# Nanobody design against the chaperone NapD

The target was the bacterial chaperone NapD: MDISGLIIDTQEGAMDRVAAAVAALDGVEILRTVEPSRLLALVEADGIDPSMQLTEQIWAIPGVAAINLTCHYHDVEGDDDRRAGGAASLVDRIAPGRR

The starting nanobody, numbered sequentially rather than by an antibody scheme, was: QVQLQESGGGLVQPGGSLRLSCAASGSIFSIYIMGWYRQAPGKQRELVAAITSSGLTNYADSVKGRFTISRDNAKNTVYLQMNSLKPEDTAVYYCTAWTWRTLRFYWGQGTQVTVSS

Predicted starting complex, target first:
Amino acid sequence: MDISGLIIDTQEGAMDRVAAAVAALDGVEILRTVEPSRLLALVEADGIDPSMQLTEQIWAIPGVAAINLTCHYHDVEGDDDRRAGGAASLVDRIAPGRR
Amino acid sequence: QVQLQESGGGLVQPGGSLRLSCAASGSIFSIYIMGWYRQAPGKQRELVAAITSSGLTNYADSVKGRFTISRDNAKNTVYLQMNSLKPEDTAVYYCTAWTWRTLRFYWGQGTQVTVSS
Repeated sequence: MDISGLIIDTQEGAMDRVAAAVAALDGVEILRTVEPSRLLALVEADGIDPSMQLTEQIWAIPGVAAINLTCHYHDVEGDDDRRAGGAASLVDRIAPGRR
Repeated sequence: QVQLQESGGGLVQPGGSLRLSCAASGSIFSIYIMGWYRQAPGKQRELVAAITSSGLTNYADSVKGRFTISRDNAKNTVYLQMNSLKPEDTAVYYCTAWTWRTLRFYWGQGTQVTVSS
């Protein structure tokens, strides 16, 4: 299980279009938008390679101008307990109150 | 750590073409998302084009249809083919590399492109 917090910067005027495309990706959740052109998103995937593939899909979205990683949590076992402790804790650090 | 060296910039007339190259060294090139940003005097730096490790591309609206980004993983090189150049394309062009594994943007020193009659 990999969980990554991303800051996604968009081109001028592209935030709604990029937000819609990001929200459509399996394993990606928009946690908040920051005007005028920034999204905070959470990428959750089963392993390092799927996480990288999702991030590359985001890079290919028309209107994306930059991606920066704010945090990364990696759990090699995929235990269900990680969701109660690790993933919930990460979401609270990135977007307090997002639960 | 990756090091990036741009080449191919210069002076060109409107309507002309240039091909920028960026040679990467120091790390495994094939895992990087490669890109080109540009900064004109008095303007903020903007994305021109990006190409993922798998070959997916993203272009700024202002260059779509005129510019083509490509990569050659065997030569550790990314290219920007710039056709139908306009005066507003005048800028310093920076090669960039990004990978999920290092969490860092790497930047070249930049190469000047000037489109003027």

All structures and effects described here were computed, and none was confirmed by experiment.

1. Binder Thr57 and Tyr59 in CDR2 were changed to Phe and Pro, and Trp98 in CDR3 to Leu. The first two had grazed target Ala60 and Gln11, while Trp98 had packed against target Thr55 and Trp59 and hydrogen-bonded to the Ile67 backbone. In this variant, the predicted interaction was greatly weakened. No reliable pose emerged. Leucine cannot form a side-chain hydrogen bond, which may have contributed.

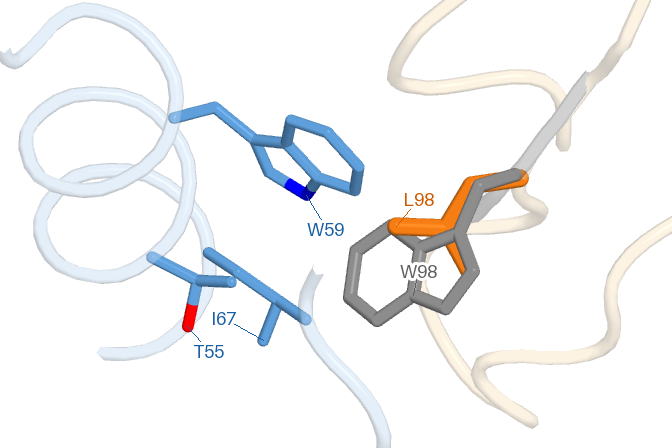
Trp98 to Leu on the parent's pose near target Thr55, Trp59 and Ile67, with the old side chain gray, the new one orange and the target blue. Here and below, any dashes link polar atoms that lie close in one sampled model; the text follows the consensus of the predictions, so the two can differ.

2. Binder Thr52 (CDR2), which lay against target Glu56, was changed to Lys, and Leu103 (CDR3), against target Leu69, to Ile. Predicted affinity fell sharply. The complex could not be modelled with confidence, so there was no sign that lysine could exploit the nearby negative charge.

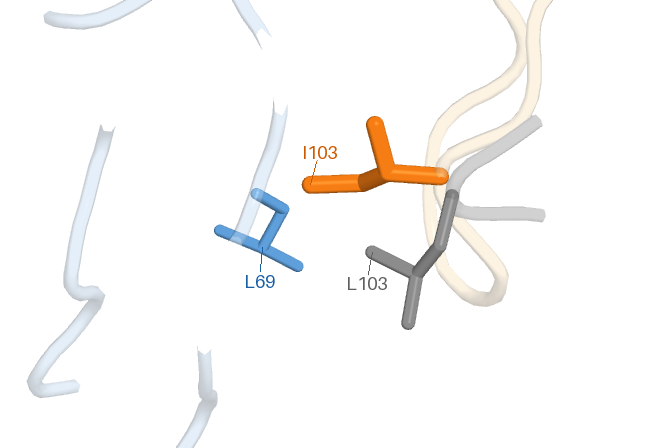
Leu103 to Ile on the parent's pose, beside target Leu69.

3. The mutations were Ile31 to Ser in CDR1, Thr52 to Ile, and Phe105 to Glu in CDR3. Ile31 had brushed target Glu56, Thr52 had rested against it, and Phe105 had contacted target Trp59. Modelled binding was much reduced. With no dependable pose, the cause remained unclear.

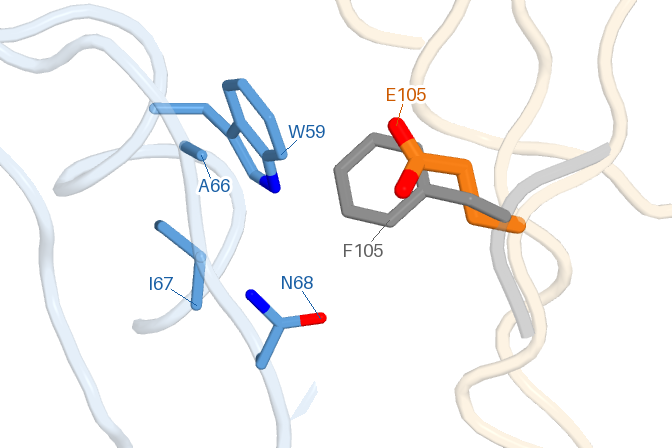
Phe105 to Glu on the parent's pose, near target Trp59, Ala66, Ile67 and Asn68.

4. Ser53 (CDR2), hydrogen-bonded to target Glu56, became Tyr. In CDR3, Trp100, which covered target Ile48, Ser51, Met52 and His72, became Val, and Leu103, on target Leu69, became Tyr. Swapped into the parent, these mutations severely impaired predicted binding. Placement on the target was uncertain, perhaps because a polar anchor and a broad packing surface were altered together.

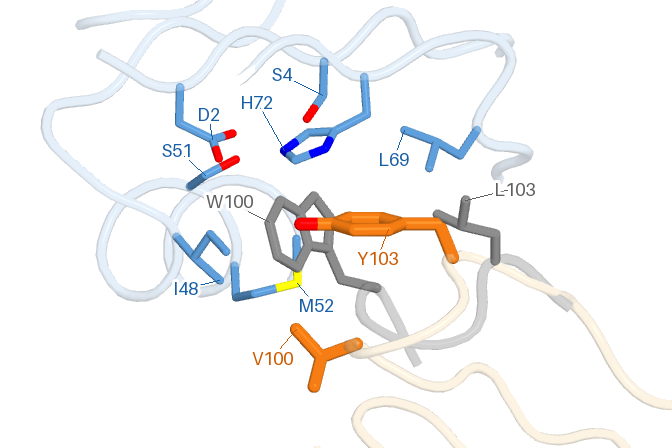
Trp100 to Val and Leu103 to Tyr, near target Ile48, Met52, Leu69 and His72.

5. Tyr32 and Ile33 in CDR1 were changed to Leu and Val, and Ser53 to Arg. Tyr32 had made no stable contact, Ile33 had touched target Glu56 and Trp59, and Ser53 had hydrogen-bonded to Glu56. The predicted interaction was greatly strengthened, and this variant became the parent. Leu32 settled against the target helix at Met52, Thr55 and Glu56, Val33 retained Trp59, and Arg53 made only glancing contact. Binder Thr52 and Ser54 gained hydrogen bonds to Glu56, while Trp100 left target Ile48 and His72. A closer fit around the helix probably outweighed such losses, though no single mutation could be credited.

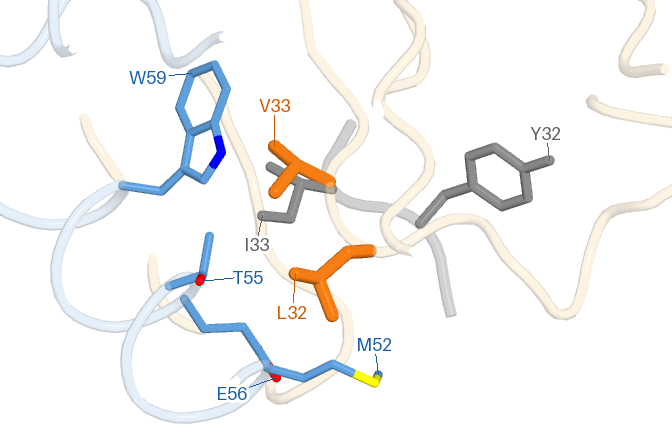
Tyr32 to Leu and Ile33 to Val, beside target Met52, Thr55, Glu56 and Trp59.

6. Leu32 was changed to Ala, Ser54 (CDR2) to Arg, and Leu103 to Val. They had, respectively, packed against the target helix, hydrogen-bonded to target Glu56 and contacted target Leu69. Computed affinity dropped steeply. Val103 kept its contact, but Ala32 lost the helix, Arg54 only skimmed it, and the pose shifted. Binder Thr52 also lost its bond to Glu56, suggesting that small hydroxyl groups served this glutamate better than a long, positive side chain.

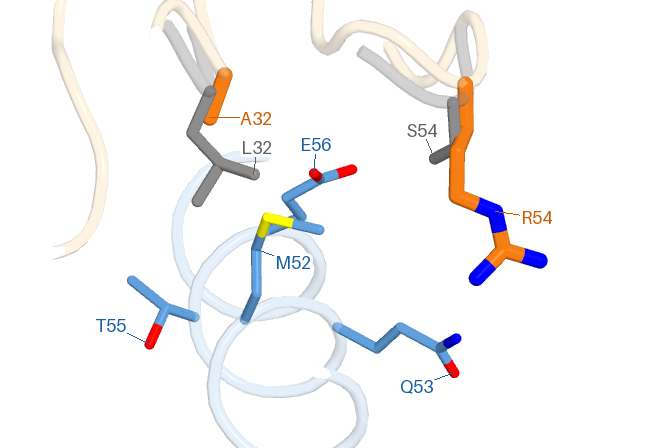
Ser54 to Arg and Leu32 to Ala, near target Met52, Gln53, Thr55 and Glu56.

7. The mutations were Val33 to Trp, Trp100 to Asn and Phe105 to His. Val33 had touched target Trp59, Trp100 had covered target Ser51, Met52 and Thr55, and Phe105 had met target Trp59 and Ala66. Predicted binding was much reduced. No credible pose was found, and crowding of target Trp59 by the bulky Trp33 was one possible cause.

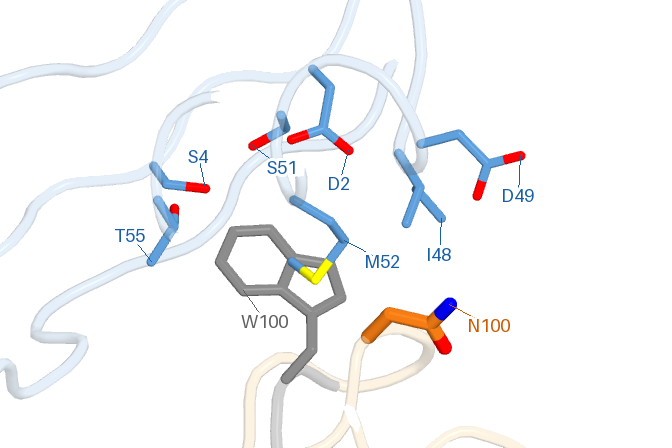
Trp100 to Asn, near target Ser51, Met52 and Thr55.

8. Thr52, hydrogen-bonded to target Glu56, and Arg53, at the fringe of the interface, both became Ser. Trp100, on target Ser51, Met52 and Thr55, became Phe. Introduced into the parent, these mutations impaired modelled binding. Phe100 kept the same partners and Ser53 bonded to Glu56, but Ser52 did not. Threonine's methyl group may have helped orient the hydroxyl at position 52.

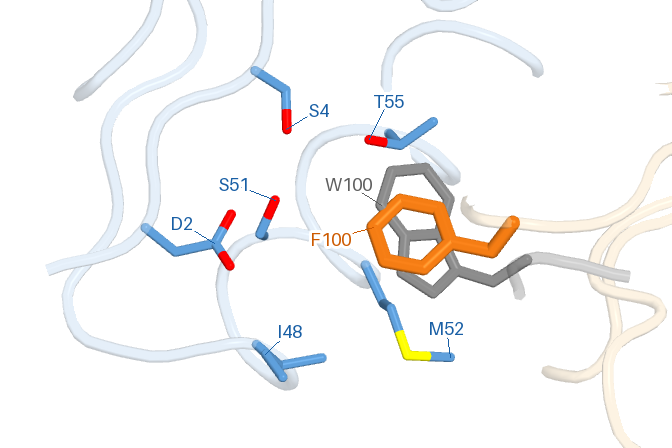
Trp100 to Phe, beside target Ser51, Met52 and Thr55.

9. Leu32 was changed to Phe, Leu56 (CDR2) to Ile, and Arg101 (CDR3) to His. The leucines had lain along the target helix, Leu56 at Glu56, Gln57 and Ala60, while Arg101 had grazed target Ile48 and His72. The predicted interaction was greatly weakened. The pose was unreliable. Since Tyr32 had also failed to settle, an aromatic ring may have fitted poorly at that position.

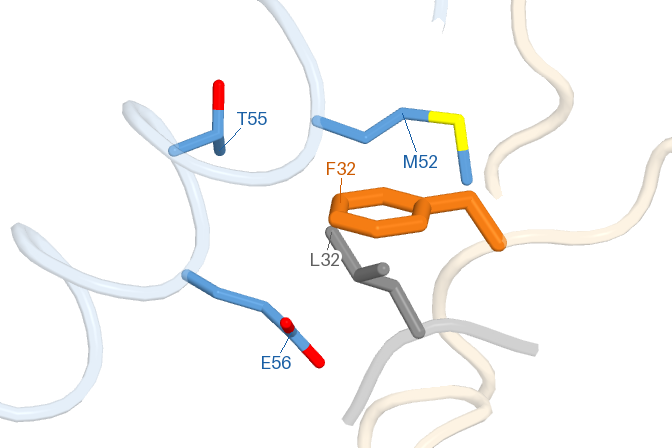
Leu32 to Phe, near target Met52, Thr55 and Glu56.

10. Trp100, on target Ser51, Met52 and Thr55, was changed to Thr, and Arg101, loosely near target Ile48 and His72, to Ile. Expected affinity was reduced. Thr100 kept only Met52 and Ile101 merely brushed target Leu69, so the lost packing apparently went uncompensated.

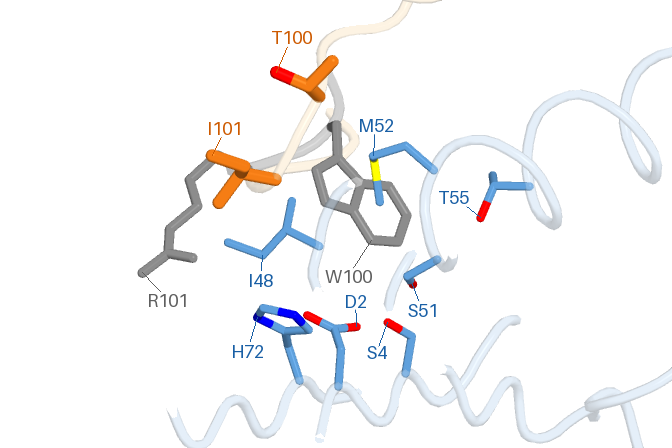
Trp100 to Thr and Arg101 to Ile, near target Ile48, Ser51, Met52 and Thr55.

11. Asn58 (CDR2) was changed to Arg, and Phe105 to Ile. Asn58 had hydrogen-bonded to the target backbone at Trp59, Ile61 and Val64, and Phe105 had rested on target Trp59 and Ala66. Computed binding was much reduced. No trustworthy pose resulted. Arginine was probably too long to reproduce the compact amide's bonds, although its effect was not isolated.

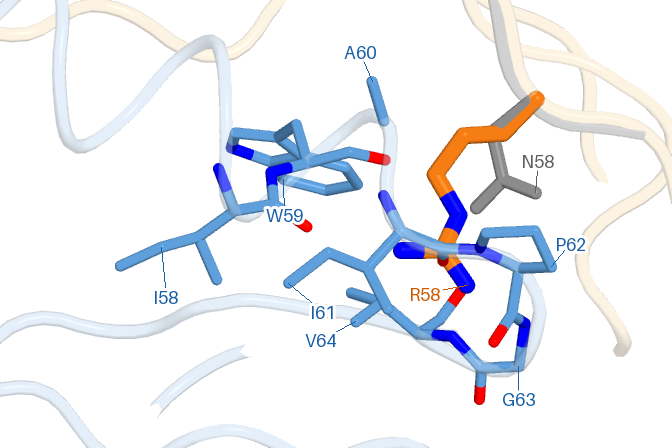
Asn58 to Arg on the parent's pose, beside target Trp59, Ala60, Ile61 and Val64.

12. Trp100 to Thr and Arg101 to Ile were combined with Phe105 to Gln. The old residues had, in turn, covered the target helix around Met52, grazed target Ile48 and His72, and contacted target Trp59 and Ala66. Swapped into the parent, the three boosted predicted binding and were carried forward. Thr100 and Gln105 made little contact, but Ile101 now packed against target Ile48, binder Ala50 regained target Trp59, and Leu103 reached target Thr55. Only Gln105 distinguished this from variant 10, so it made the difference in this background, possibly by letting CDR3 reseat.

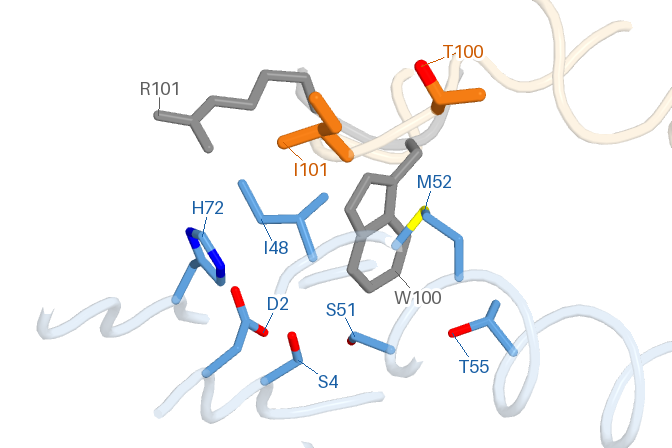
Arg101 to Ile and Trp100 to Thr, near target Ile48, Ser51, Met52 and Thr55.

13. Arg53, Trp98 and Leu103 each became Tyr. Arg53 had skimmed target Met52 and Glu56, Trp98 had touched target Trp59 and bonded to the Ile67 backbone, and Leu103 had contacted target Thr55 and Leu69. The modelled interaction was greatly weakened. Tyr53 bonded to Glu56 through its backbone and Tyr103 met target Met52 and Leu69, but the pose shifted and Ile101 left target Ile48. Tyr98 kept Trp59 without the Ile67 bond, a plausible part of the loss.

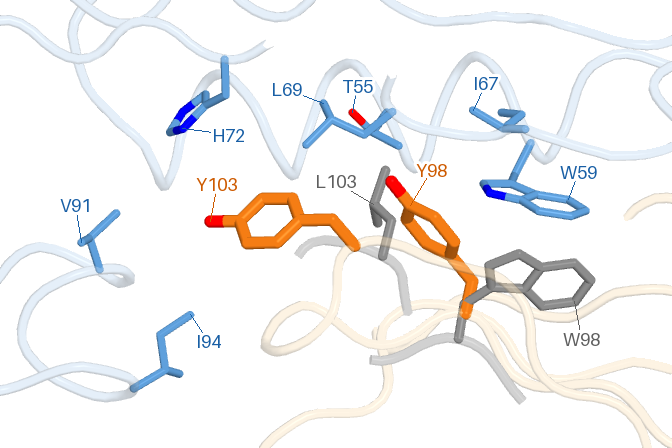
Leu103 to Tyr and Trp98 to Tyr, near target Thr55, Trp59, Ile67 and Leu69.

14. Trp98, which engaged target Trp59 and the Ile67 backbone, was changed to Gln, and Thr100, in slight contact with target Met52, to Tyr. Predicted affinity improved, and this variant became the parent. Gln98 kept the Ile67 bond and added one to Trp59, suggesting that hydrogen bonding mattered more here than bulk. Tyr100 packed against target Ile48 and Met52 and bonded to Asp49, as suits a ring with a polar tip. In the framework, Leu47 reached target Trp59 and Asp61 formed a salt bridge with target Arg17.

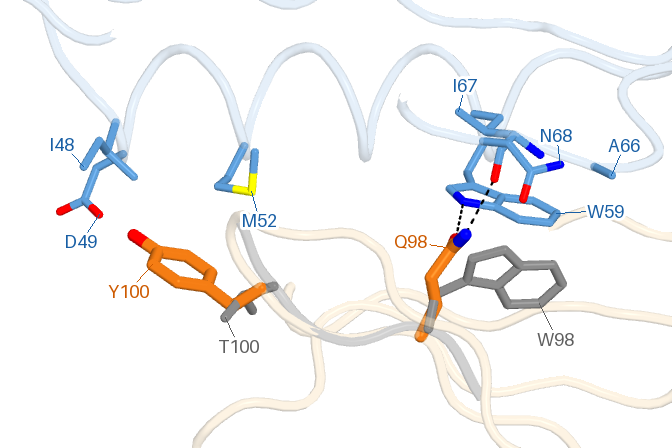
Trp98 to Gln and Thr100 to Tyr, near target Ile48, Asp49, Met52, Trp59 and Ile67.

15. Thr57, which grazed target Ala60, was changed to Pro, and Tyr100, which engaged target Ile48, Asp49 and Met52, to Arg. Modelled binding was essentially unchanged, and the parent was retained. Pro57 stayed peripheral, while Arg100 kept Met52 and formed a salt bridge with Asp49. That pairing may have offset the loss of Ile48 and of binder Asn58's bond to target Ile61.

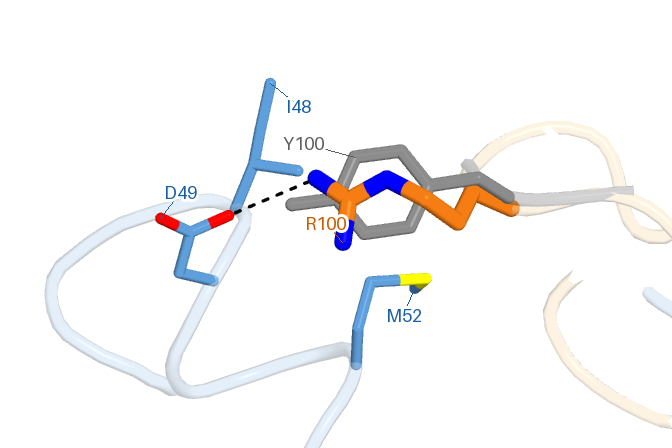
Tyr100 to Arg, beside target Ile48, Asp49 and Met52.

16. Arg53, whose backbone by now bonded to target Glu56, was changed to Pro, and Tyr100, on target Ile48, Asp49 and Met52, again to Arg. Placed in the parent, the pair severely impaired predicted binding. Arg100 behaved as in variant 15, which pointed to Pro53. Proline touched Glu56 but has no backbone NH to donate, and Leu32 also lost its hold on the target helix.

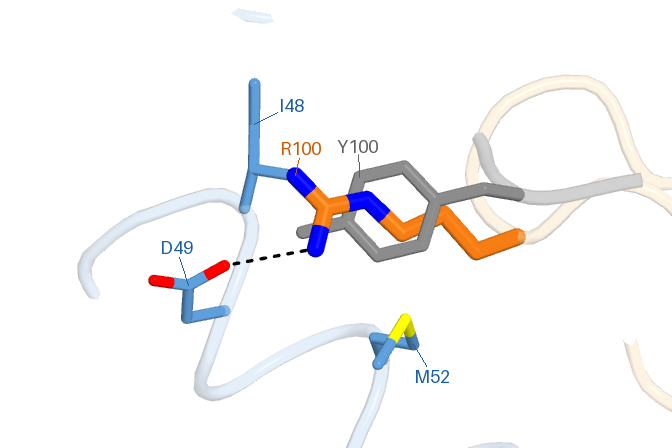
Tyr100 to Arg, near target Ile48, Asp49 and Met52.

17. The mutations were Tyr100 to Gly, Thr102 to Glu and Leu103 to Phe, all in CDR3. Tyr100 had engaged target Ile48, Asp49 and Met52, Thr102 had brushed target Leu69, and Leu103 had packed against target Thr55 and Leu69. The predicted interaction was preserved, and the parent was kept. Gly100 and Glu102 made little contact, but Phe103 spread over target Leu6, Thr55, Ile67, Asn68 and Leu69, probably compensating for the missing tyrosine.

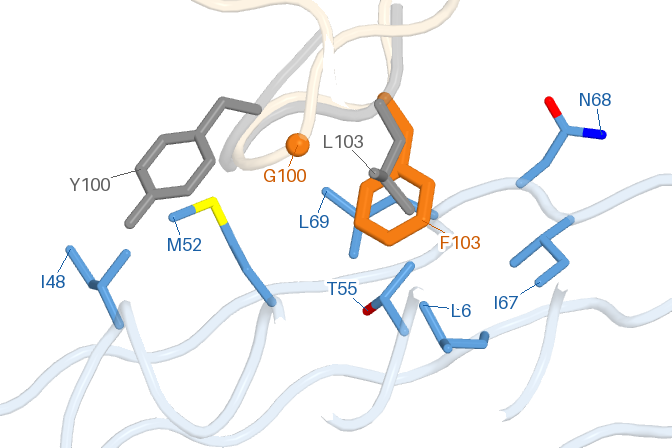
Leu103 to Phe and Tyr100 to Gly, near target Leu6, Ile48, Met52, Thr55 and Leu69.

The best design was variant 14, with a confidently modelled interface and much stronger predicted binding than the start. It carried Leu32, Val33, Arg53, Gln98, Tyr100, Ile101 and Gln105: QVQLQESGGGLVQPGGSLRLSCAASGSIFSILVMGWYRQAPGKQRELVAAITRSGLTNYADSVKGRFTISRDNAKNTVYLQMNSLKPEDTAVYYCTAQTYITLRQYWGQGTQVTVSS

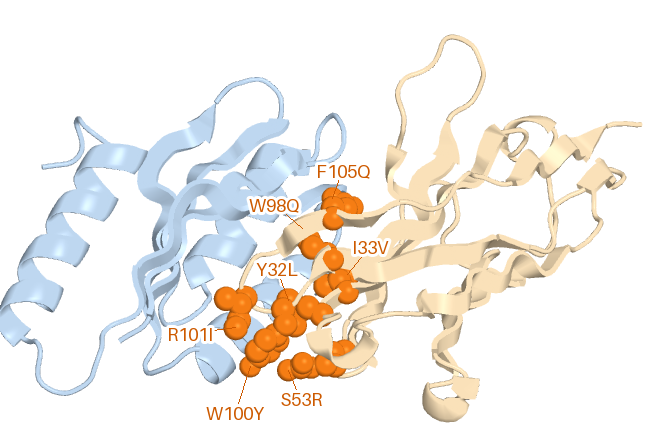
The final complex, with the target pale blue, the binder pale orange and the side chains that differ from the start as orange spheres.

The predictions favored a binder that gripped both the target helix from Met52 to Ala60 and the strand from Ala65 to Leu69. On the helix, they favored aliphatic packing from binder Leu32, Val33 and Leu56, with target Glu56 held by the hydroxyls of Thr52 and Ser54 and the backbone of residue 53. Exposed target backbone suited precisely placed polar groups: binder Asn58 at Trp59, Ile61 and Val64, Tyr37 at Ala65, and Gln98 at Ile67.

CDR3 allowed more choice. Target Ile48, Asp49 and Met52 accommodated Tyr or Arg at binder position 100, with Ile101 beside Ile48. The patch around target Leu69 took Leu or Phe at 103, and Gln at 105 helped alongside Thr100 and Ile101.

The predictions argued most directly against proline at binder position 53. They also disfavored aromatics or alanine at 32, tryptophan at 33, long basic residues at 52, 54 or 58, and residues at 98 that gave up the backbone bond, though these were tested only alongside other mutations.